Researcher: The target is the epoxyqueuosine reductase QueH from Bacteroidales: MYDFSKIEIPEGAQQVVLHTCCAPCSSAIIKALQSRGVRVIVFFYNPNIHPIEEYNRRKAEIVRYAQSNDIPFFDGDYDAEQWFEHIKGYEEAPERGERCARCFELRLMKTAAFAQAMGVRYFATTLASSRWKSLTQIEAAGRKAESTFEGTCFWHRNWRKDGLQELRQQIILQEGFYNQTYCGCVFSQESGERKKRQQ

The starting nanobody is: QVQLQESGGGLVQPGGSLRLSCAASGSLDSIGQAGWYRQPPGKQREWVATILKSGFTLYADSVKGRFAISRDNAKNTVYLQMNDLKPEDTAVYYCNAINGGFHSWGQGTQVTVSS

Predicted structure:
Amino acid sequence: MYDFSKIEIPEGAQQVVLHTCCAPCSSAIIKALQSRGVRVIVFFYNPNIHPIEEYNRRKAEIVRYAQSNDIPFFDGDYDAEQWFEHIKGYEEAPERGERCARCFELRLMKTAAFAQAMGVRYFATTLASSRWKSLTQIEAAGRKAESTFEGTCFWHRNWRKDGLQELRQQIILQEGFYNQTYCGCVFSQESGERKKRQQ
Amino acid sequence: QVQLQESGGGLVQPGGSLRLSCAASGSLDSIGQAGWYRQPPGKQREWVATILKSGFTLYADSVKGRFAISRDNAKNTVYLQMNDLKPEDTAVYYCNAINGGFHSWGQGTQVTVSS
Repeated sequence: MYDFSKIEIPEGAQQVVLHTCCAPCSSAIIKALQSRGVRVIVFFYNPNIHPIEEYNRRKAEIVRYAQSNDIPFFDGDYDAEQWFEHIKGYEEAPERGERCARCFELRLMKTAAFAQAMGVRYFATTLASSRWKSLTQIEAAGRKAESTFEGTCFWHRNWRKDGLQELRQQIILQEGFYNQTYCGCVFSQESGERKKRQQ
Repeated sequence: QVQLQESGGGLVQPGGSLRLSCAASGSLDSIGQAGWYRQPPGKQREWVATILKSGFTLYADSVKGRFAISRDNAKNTVYLQMNDLKPEDTAVYYCNAINGGFHSWGQGTQVTVSS
């Protein structure tokens, strides 16, 4: 039995808009927050995921999970061309470099805009559950988004701590979720494939 | 898979009311989430209201207290009751449903609020 009492719930966080990139990451956070009386609203905005077949696979998993658990799901739409324009000039940047920073900015900006439109104060992101992503870059993107959209507050923490990593692994095994091999962006996929060949 | 048809739009004076209907060709029982979006003239489509299979509802801040979404699964219909209408509510209103990972959209119905 997982104990989530160590997760500090911000004052007034009865609801949270959760930017989601995949079912494994979001399902653990959703279960933990629901056990603490926080209503989770799923917002899927990941124009970085390529090809579109991979995008559709990841989306379908989280939609099915949300529907099965009576969790509101919102689609931020697939704006792949906008994403490519947004990261233009940083195609060769290393992982955790400027491309990733700009990717997070785009996704969290739209998440904050959506939270504002709903009148929901807090937003958070499943990006912060990845050991491969910079928590500092995610925080910077979230703070920029909250400063742009009045009435919103970015709820930032390491979403792997306090039992969440363990619960995530259990859910992956129980649900048989798709085993992802890259963050979804084509430039990350190329880097991951080079690593596999060198092993 | 699910075909959606909106009706009930029209011309109304500020402060007036309209009730939009969204008829589904398939069973709403399998649909976990339905909702309404709108596209004001010259603007991007924006979310208005959502209703879950459980009956739980969510509203955009701009319409809270004035609009009410409901669903009648026996009639396979989703409704949007719009009260105290304002000129900024002028838009094409679209019904939306999520089924099996896919969005279904209606063709839209025009709502015009003018004096």

How does it sit?

Modeller: Numbering each chain sequentially, its CDR2 covers target Asp70, Pro72 and Phe74. Framework residues Trp47, Asp61 and Lys64 meet the target helix around Met118, while CDR1 reaches target Gln67 and Phe73. These structures and the binding changes that follow are computed predictions, not measurements.

Researcher: What does Leu52→Val do in CDR2?

Modeller: Leu52 rests against target Asp70 and Pro72. The mutation is predicted to impair binding severely. No reliable pose emerges, but the shorter, branched valine may fail to reach that surface.

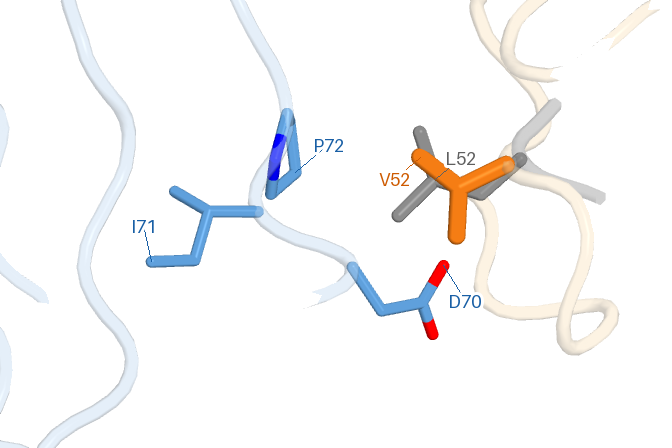
Leu52→Val beside target Asp70, Ile71 and Pro72, with the old side chain gray, the new one orange and target residues blue. Each close-up shows one of several predicted models, with close polar atoms joined by dashes; the text counts only contacts that most of the models share.

Researcher: What about Thr50→Ser, Lys53→Leu and Ser54→Arg together?

Modeller: In CDR2, Thr50 lies against target Phe74, Lys53 grazes target Asp70, and Ser54 hydrogen-bonds to that aspartate. This variant is a poorer predicted binder than the start. Ser50 keeps its contact, while target Asp70 gains a backbone hydrogen bond from Leu53 and a salt bridge from Arg54. Packing on target Ile41 and Gly119 is lost elsewhere, which may outweigh those gains, though no single mutation can be blamed.

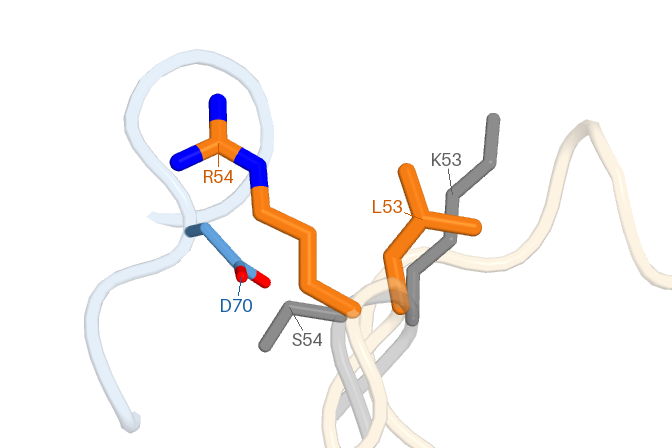
Ser54→Arg and Lys53→Leu beside target Asp70.

Researcher: And Gly101→Leu in CDR3?

Modeller: Gly101 only brushes target Val63. This step is predicted to improve binding, and the variant becomes the current lead. Leu101 settles against target Lys59 and Ala60, probably burying surface that glycine, with no side chain, leaves exposed.

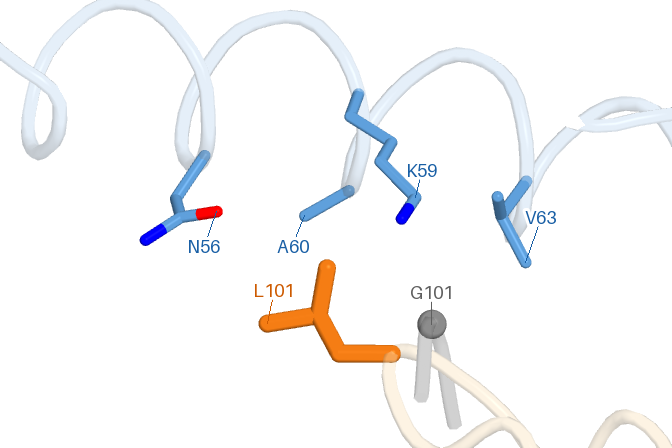
Gly101→Leu with target Asn56, Lys59, Ala60 and Val63.

Researcher: With Leu101 in place, how does Ser54→Ile fare?

Modeller: Ser54 supplies a hydrogen bond to target Asp70. Replacing it is predicted to diminish binding sharply. The variant cannot be placed with confidence, but isoleucine has no hydroxyl and would probably put hydrocarbon beside the target's carboxylate.

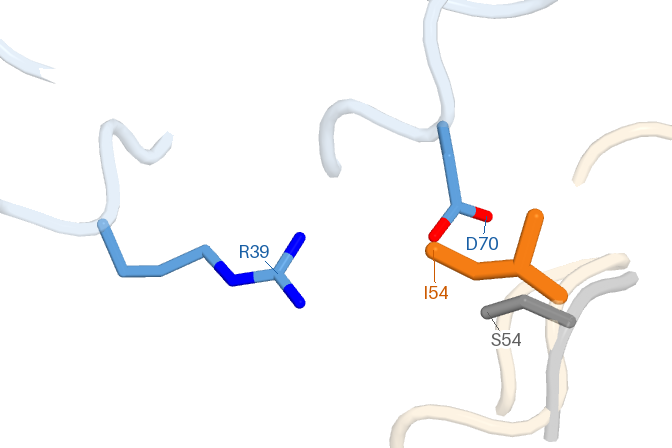
Ser54→Ile laid onto the earlier design's pose, with target Arg39 and Asp70.

Researcher: What happens with Leu52→Gly?

Modeller: This removes the side chain covering target Asp70 and Pro72, and gives a far poorer predicted binder than the current lead. Gly52 hardly meets target Asp70. Binder residues 53, 54 and 56 make new contacts with that aspartate, but packing on target Arg39 and Gly119 is lost. Extra backbone hydrogen bonds apparently cannot replace the leucine's fit.

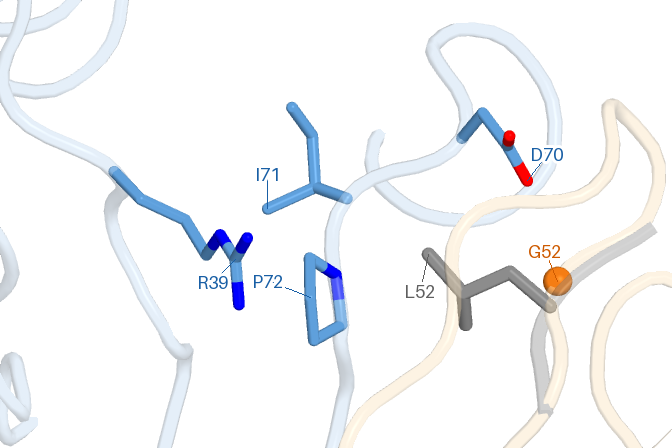
Leu52→Gly with target Arg39, Asp70, Ile71 and Pro72.

Researcher: And Leu52→Arg?

Modeller: The leucine against target Asp70 and Pro72 becomes long and positively charged. That is predicted to impair binding greatly, leaving no dependable pose. Taken with valine and glycine, it suggests this spot needs leucine's nonpolar size and shape, even with an acid nearby.

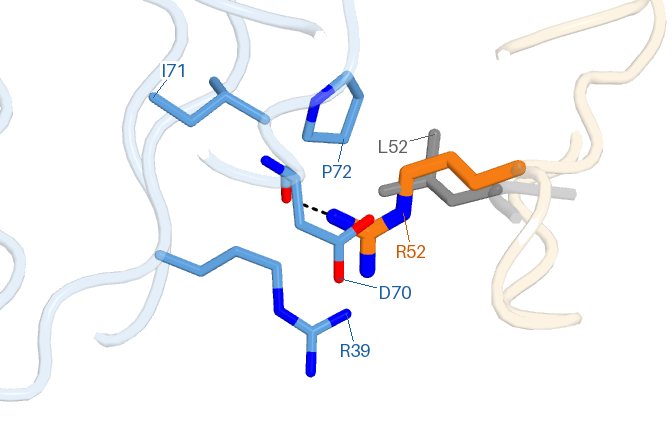
Leu52→Arg with target Arg39, Asp70, Ile71 and Pro72.

Researcher: How about Ser54→Tyr?

Modeller: Serine's hydroxyl bonds to target Asp70, and tyrosine carries its own on a ring. The result is a much poorer predicted binder. Its placement is uncertain, but the ring likely holds the hydroxyl too far out. All the replacements tried here are bulkier than serine, so size may matter.

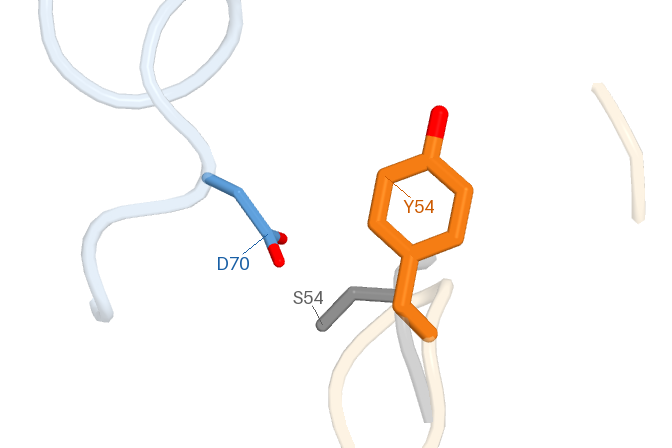
Ser54→Tyr beside target Asp70.

Researcher: What does Thr50→Tyr do?

Modeller: Thr50 sits against target Phe74. The mutation is predicted to diminish binding steeply. There is no trustworthy pose to inspect, though a large ring plausibly crowds a place where the two proteins already meet closely.

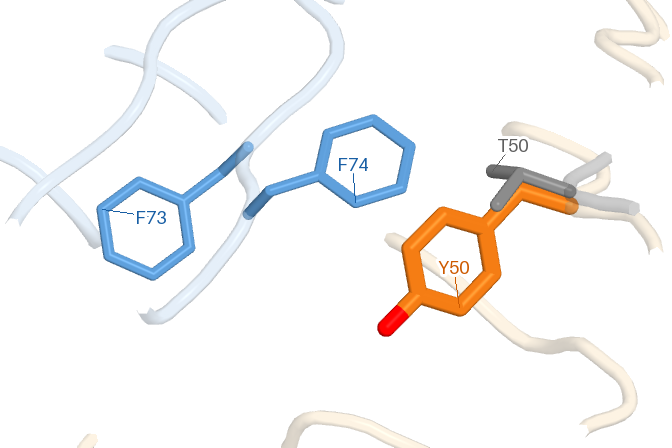
Thr50→Tyr with target Phe73 and Phe74.

Researcher: Suppose Ser30→Leu in CDR1 joins Ile98→Gln and Gly100→Arg in CDR3?

Modeller: Ser30 and Gly100 make backbone hydrogen bonds to target Gln67, and Ile98 skims target Val63, Gln67 and Phe73. Together the mutations are predicted to impair binding heavily. Arg100 keeps its backbone bond, Leu30 loses its own, and Gln98 only grazes target Phe73. Binder Leu101 also leaves target Ala60. These losses may contribute, but the mutations' effects cannot be separated.

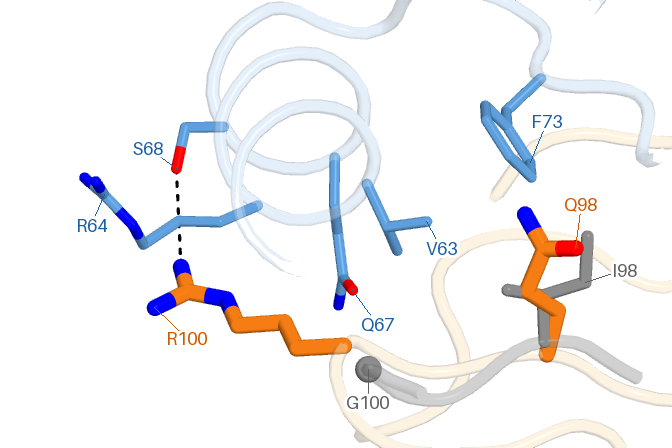
Gly100→Arg and Ile98→Gln with target Val63, Arg64, Gln67, Ser68 and Phe73.

Researcher: And Gly32→Asp in CDR1?

Modeller: Gly32 makes only slight contact with target Gln67. Aspartate there yields a far poorer predicted binder, with no settled pose. Contacts don't explain it; the loop may need glycine's flexibility or lack room for a charged side chain.

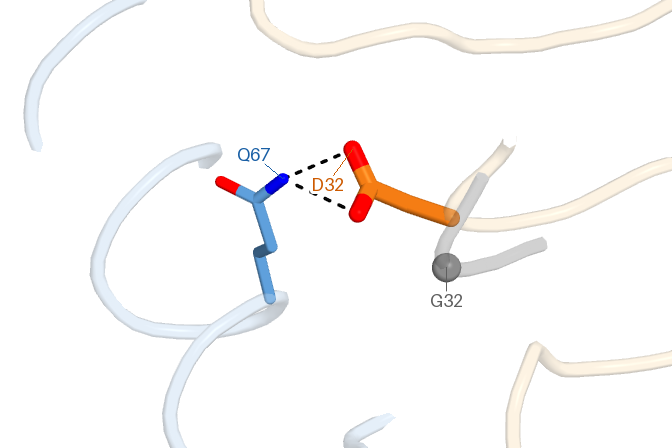
Gly32→Asp beside target Gln67.

Researcher: What if Gly32→Asp comes with Leu58→Ile and Tyr59→Leu in CDR2?

Modeller: Gly32 is near target Gln67, Leu58 nestles among target Ile41, Pro72, Phe74 and Met118, and Tyr59 brushes that methionine. This step is predicted to diminish binding drastically, again without a reliable pose. Since Gly32→Asp does similar harm alone, it says little about the other two mutations.

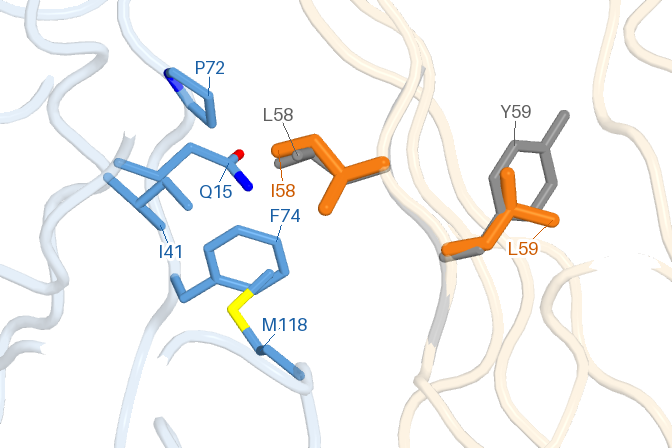
Leu58→Ile and Tyr59→Leu with target Gln15, Ile41, Pro72, Phe74 and Met118.

Researcher: How does Gln33→Ile fare?

Modeller: Gln33, in CDR1, leans on target Phe73 and hydrogen-bonds to its backbone. The variant is a much poorer predicted binder, so the current lead still carries only Gly101→Leu. The pose is uncertain, but isoleucine's side chain cannot make that hydrogen bond, which may anchor the loop to the target strand.

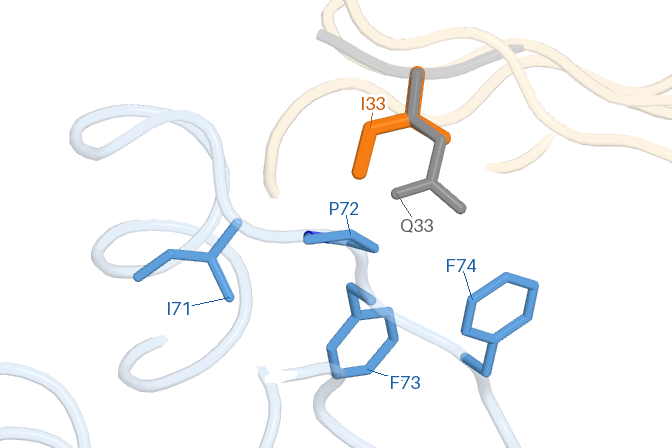
Gln33→Ile laid onto the earlier design's pose, with target Ile71, Pro72, Phe73 and Phe74.

Researcher: What about Phe56→Trp in CDR2?

Modeller: In the current lead, Phe56 lies against target Arg39. Tryptophan is predicted to boost binding and is carried forward. It keeps that contact and also reaches target Pro72, although binder Leu58 loses its packing on target Met118. The broader ring probably spans this patch better.

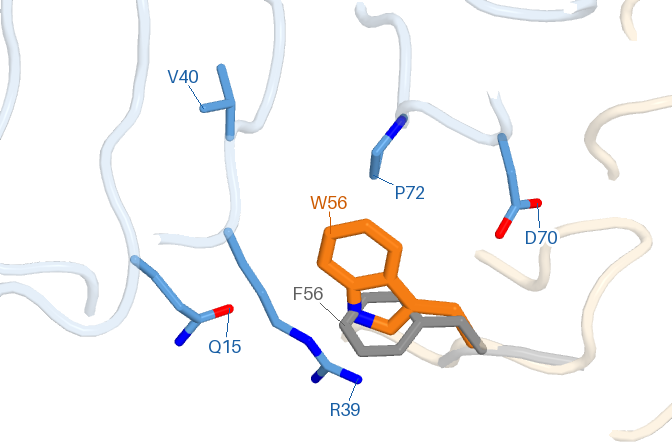
Phe56→Trp with target Gln15, Arg39, Val40, Asp70 and Pro72.

Researcher: And Lys53→Ser, Gly100→Asp and Leu101→Ile together?

Modeller: Lys53 grazes target Asp70, Gly100 has its backbone bond to target Gln67, and Leu101 rests on target Ala60. The combination is predicted to impair binding and is dropped. Asp100 forms a salt bridge with target Arg64 in place of the backbone bond, while Ser53 and Ile101 make no lasting contact. The new charge pair seemingly fails to repay those losses.

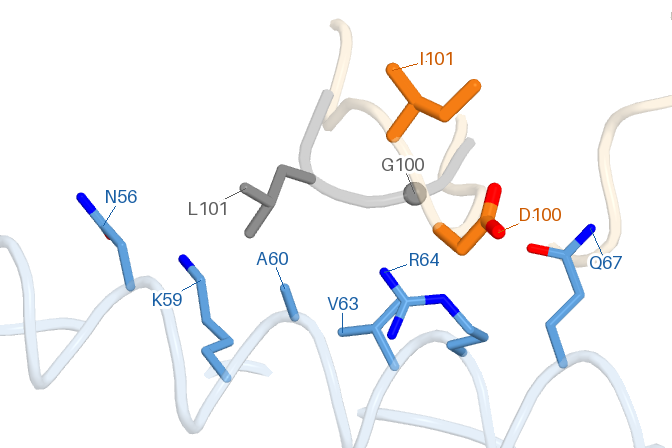
Gly100→Asp and Leu101→Ile with target residues including Ala60, Arg64 and Gln67.

Researcher: What do Ile98→Phe, Asn99→Leu and His103→Glu do in CDR3?

Modeller: In the current lead, Ile98 makes a backbone hydrogen bond to target Gln67, Asn99 brushes the same residue, and His103 skims target Phe73 and Asp75. This variant is a better predicted binder and becomes the current lead. Phe98 fits against target Val63, Gln67 and Phe73, Leu99 has no consistent contact, and Glu103 sits near the like-charged target Asp75.

Elsewhere, binder Gln33 and Lys53 gain backbone bonds and Leu58 regains target Met118, while packing on target Gly119 and Ala60 is lost. The aromatic contact may outweigh the charge repulsion, but no variant isolates it.

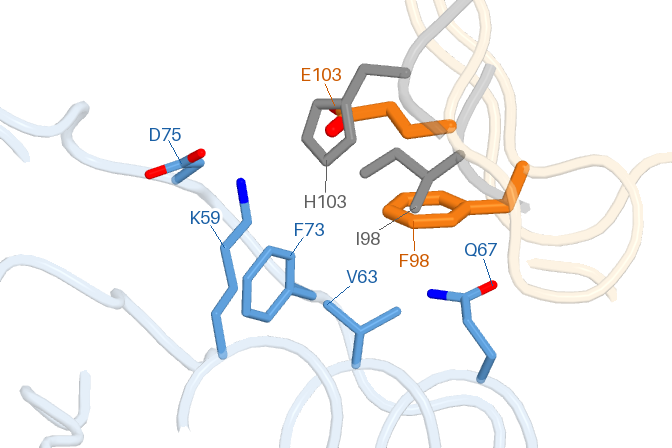
Ile98→Phe and His103→Glu with target Lys59, Val63, Gln67, Phe73 and Asp75.

Researcher: Which design is best overall?

Modeller: The one carrying Phe56→Trp, Ile98→Phe, Asn99→Leu, Gly101→Leu and His103→Glu. It is a far better predicted binder than the start, with a confidently modelled interface. Its sequence is: QVQLQESGGGLVQPGGSLRLSCAASGSLDSIGQAGWYRQPPGKQREWVATILKSGWTLYADSVKGRFAISRDNAKNTVYLQMNDLKPEDTAVYYCNAFLGLFESWGQGTQVTVSS

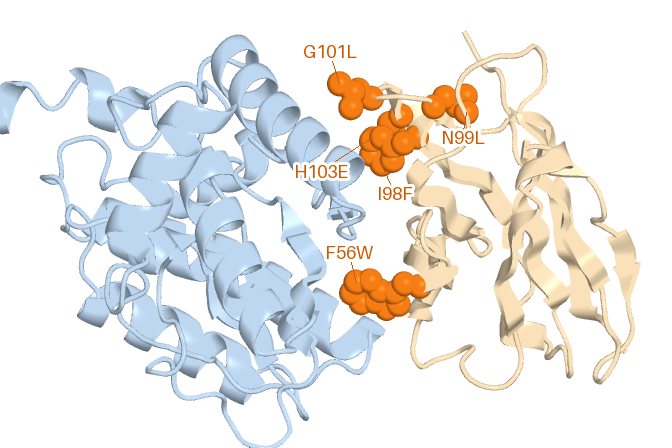
The whole final complex, with the target pale blue, the binder pale orange and side chains that differ from the start as orange spheres.

Researcher: So what does this target want from a binder?

Modeller: The predictions favor a close fit along target Asp70 to Phe74. On the binder, that means glutamine at 33 to bond to the target backbone, a compact residue such as threonine at 50, leucine at 52, and serine's small hydroxyl at 54. Binder Trp47 and Leu58 cover the nonpolar patch at target Phe74 and Met118, with Asp61 and Lys64 bonding to the nearby backbone, though none of these four is varied alone.

They also favor added nonpolar bulk around that core: tryptophan at binder position 56, leucine at 101, which finally rests on target Arg64, and possibly phenylalanine at 98. They argue against shrinking or charging binder position 52, putting bulky residues at 50 or 54, removing the amide at 33, or placing aspartate at 32. Both variants that gain a salt bridge while losing other contacts are poorer predicted binders, so avoid trading existing packing for a charge pair.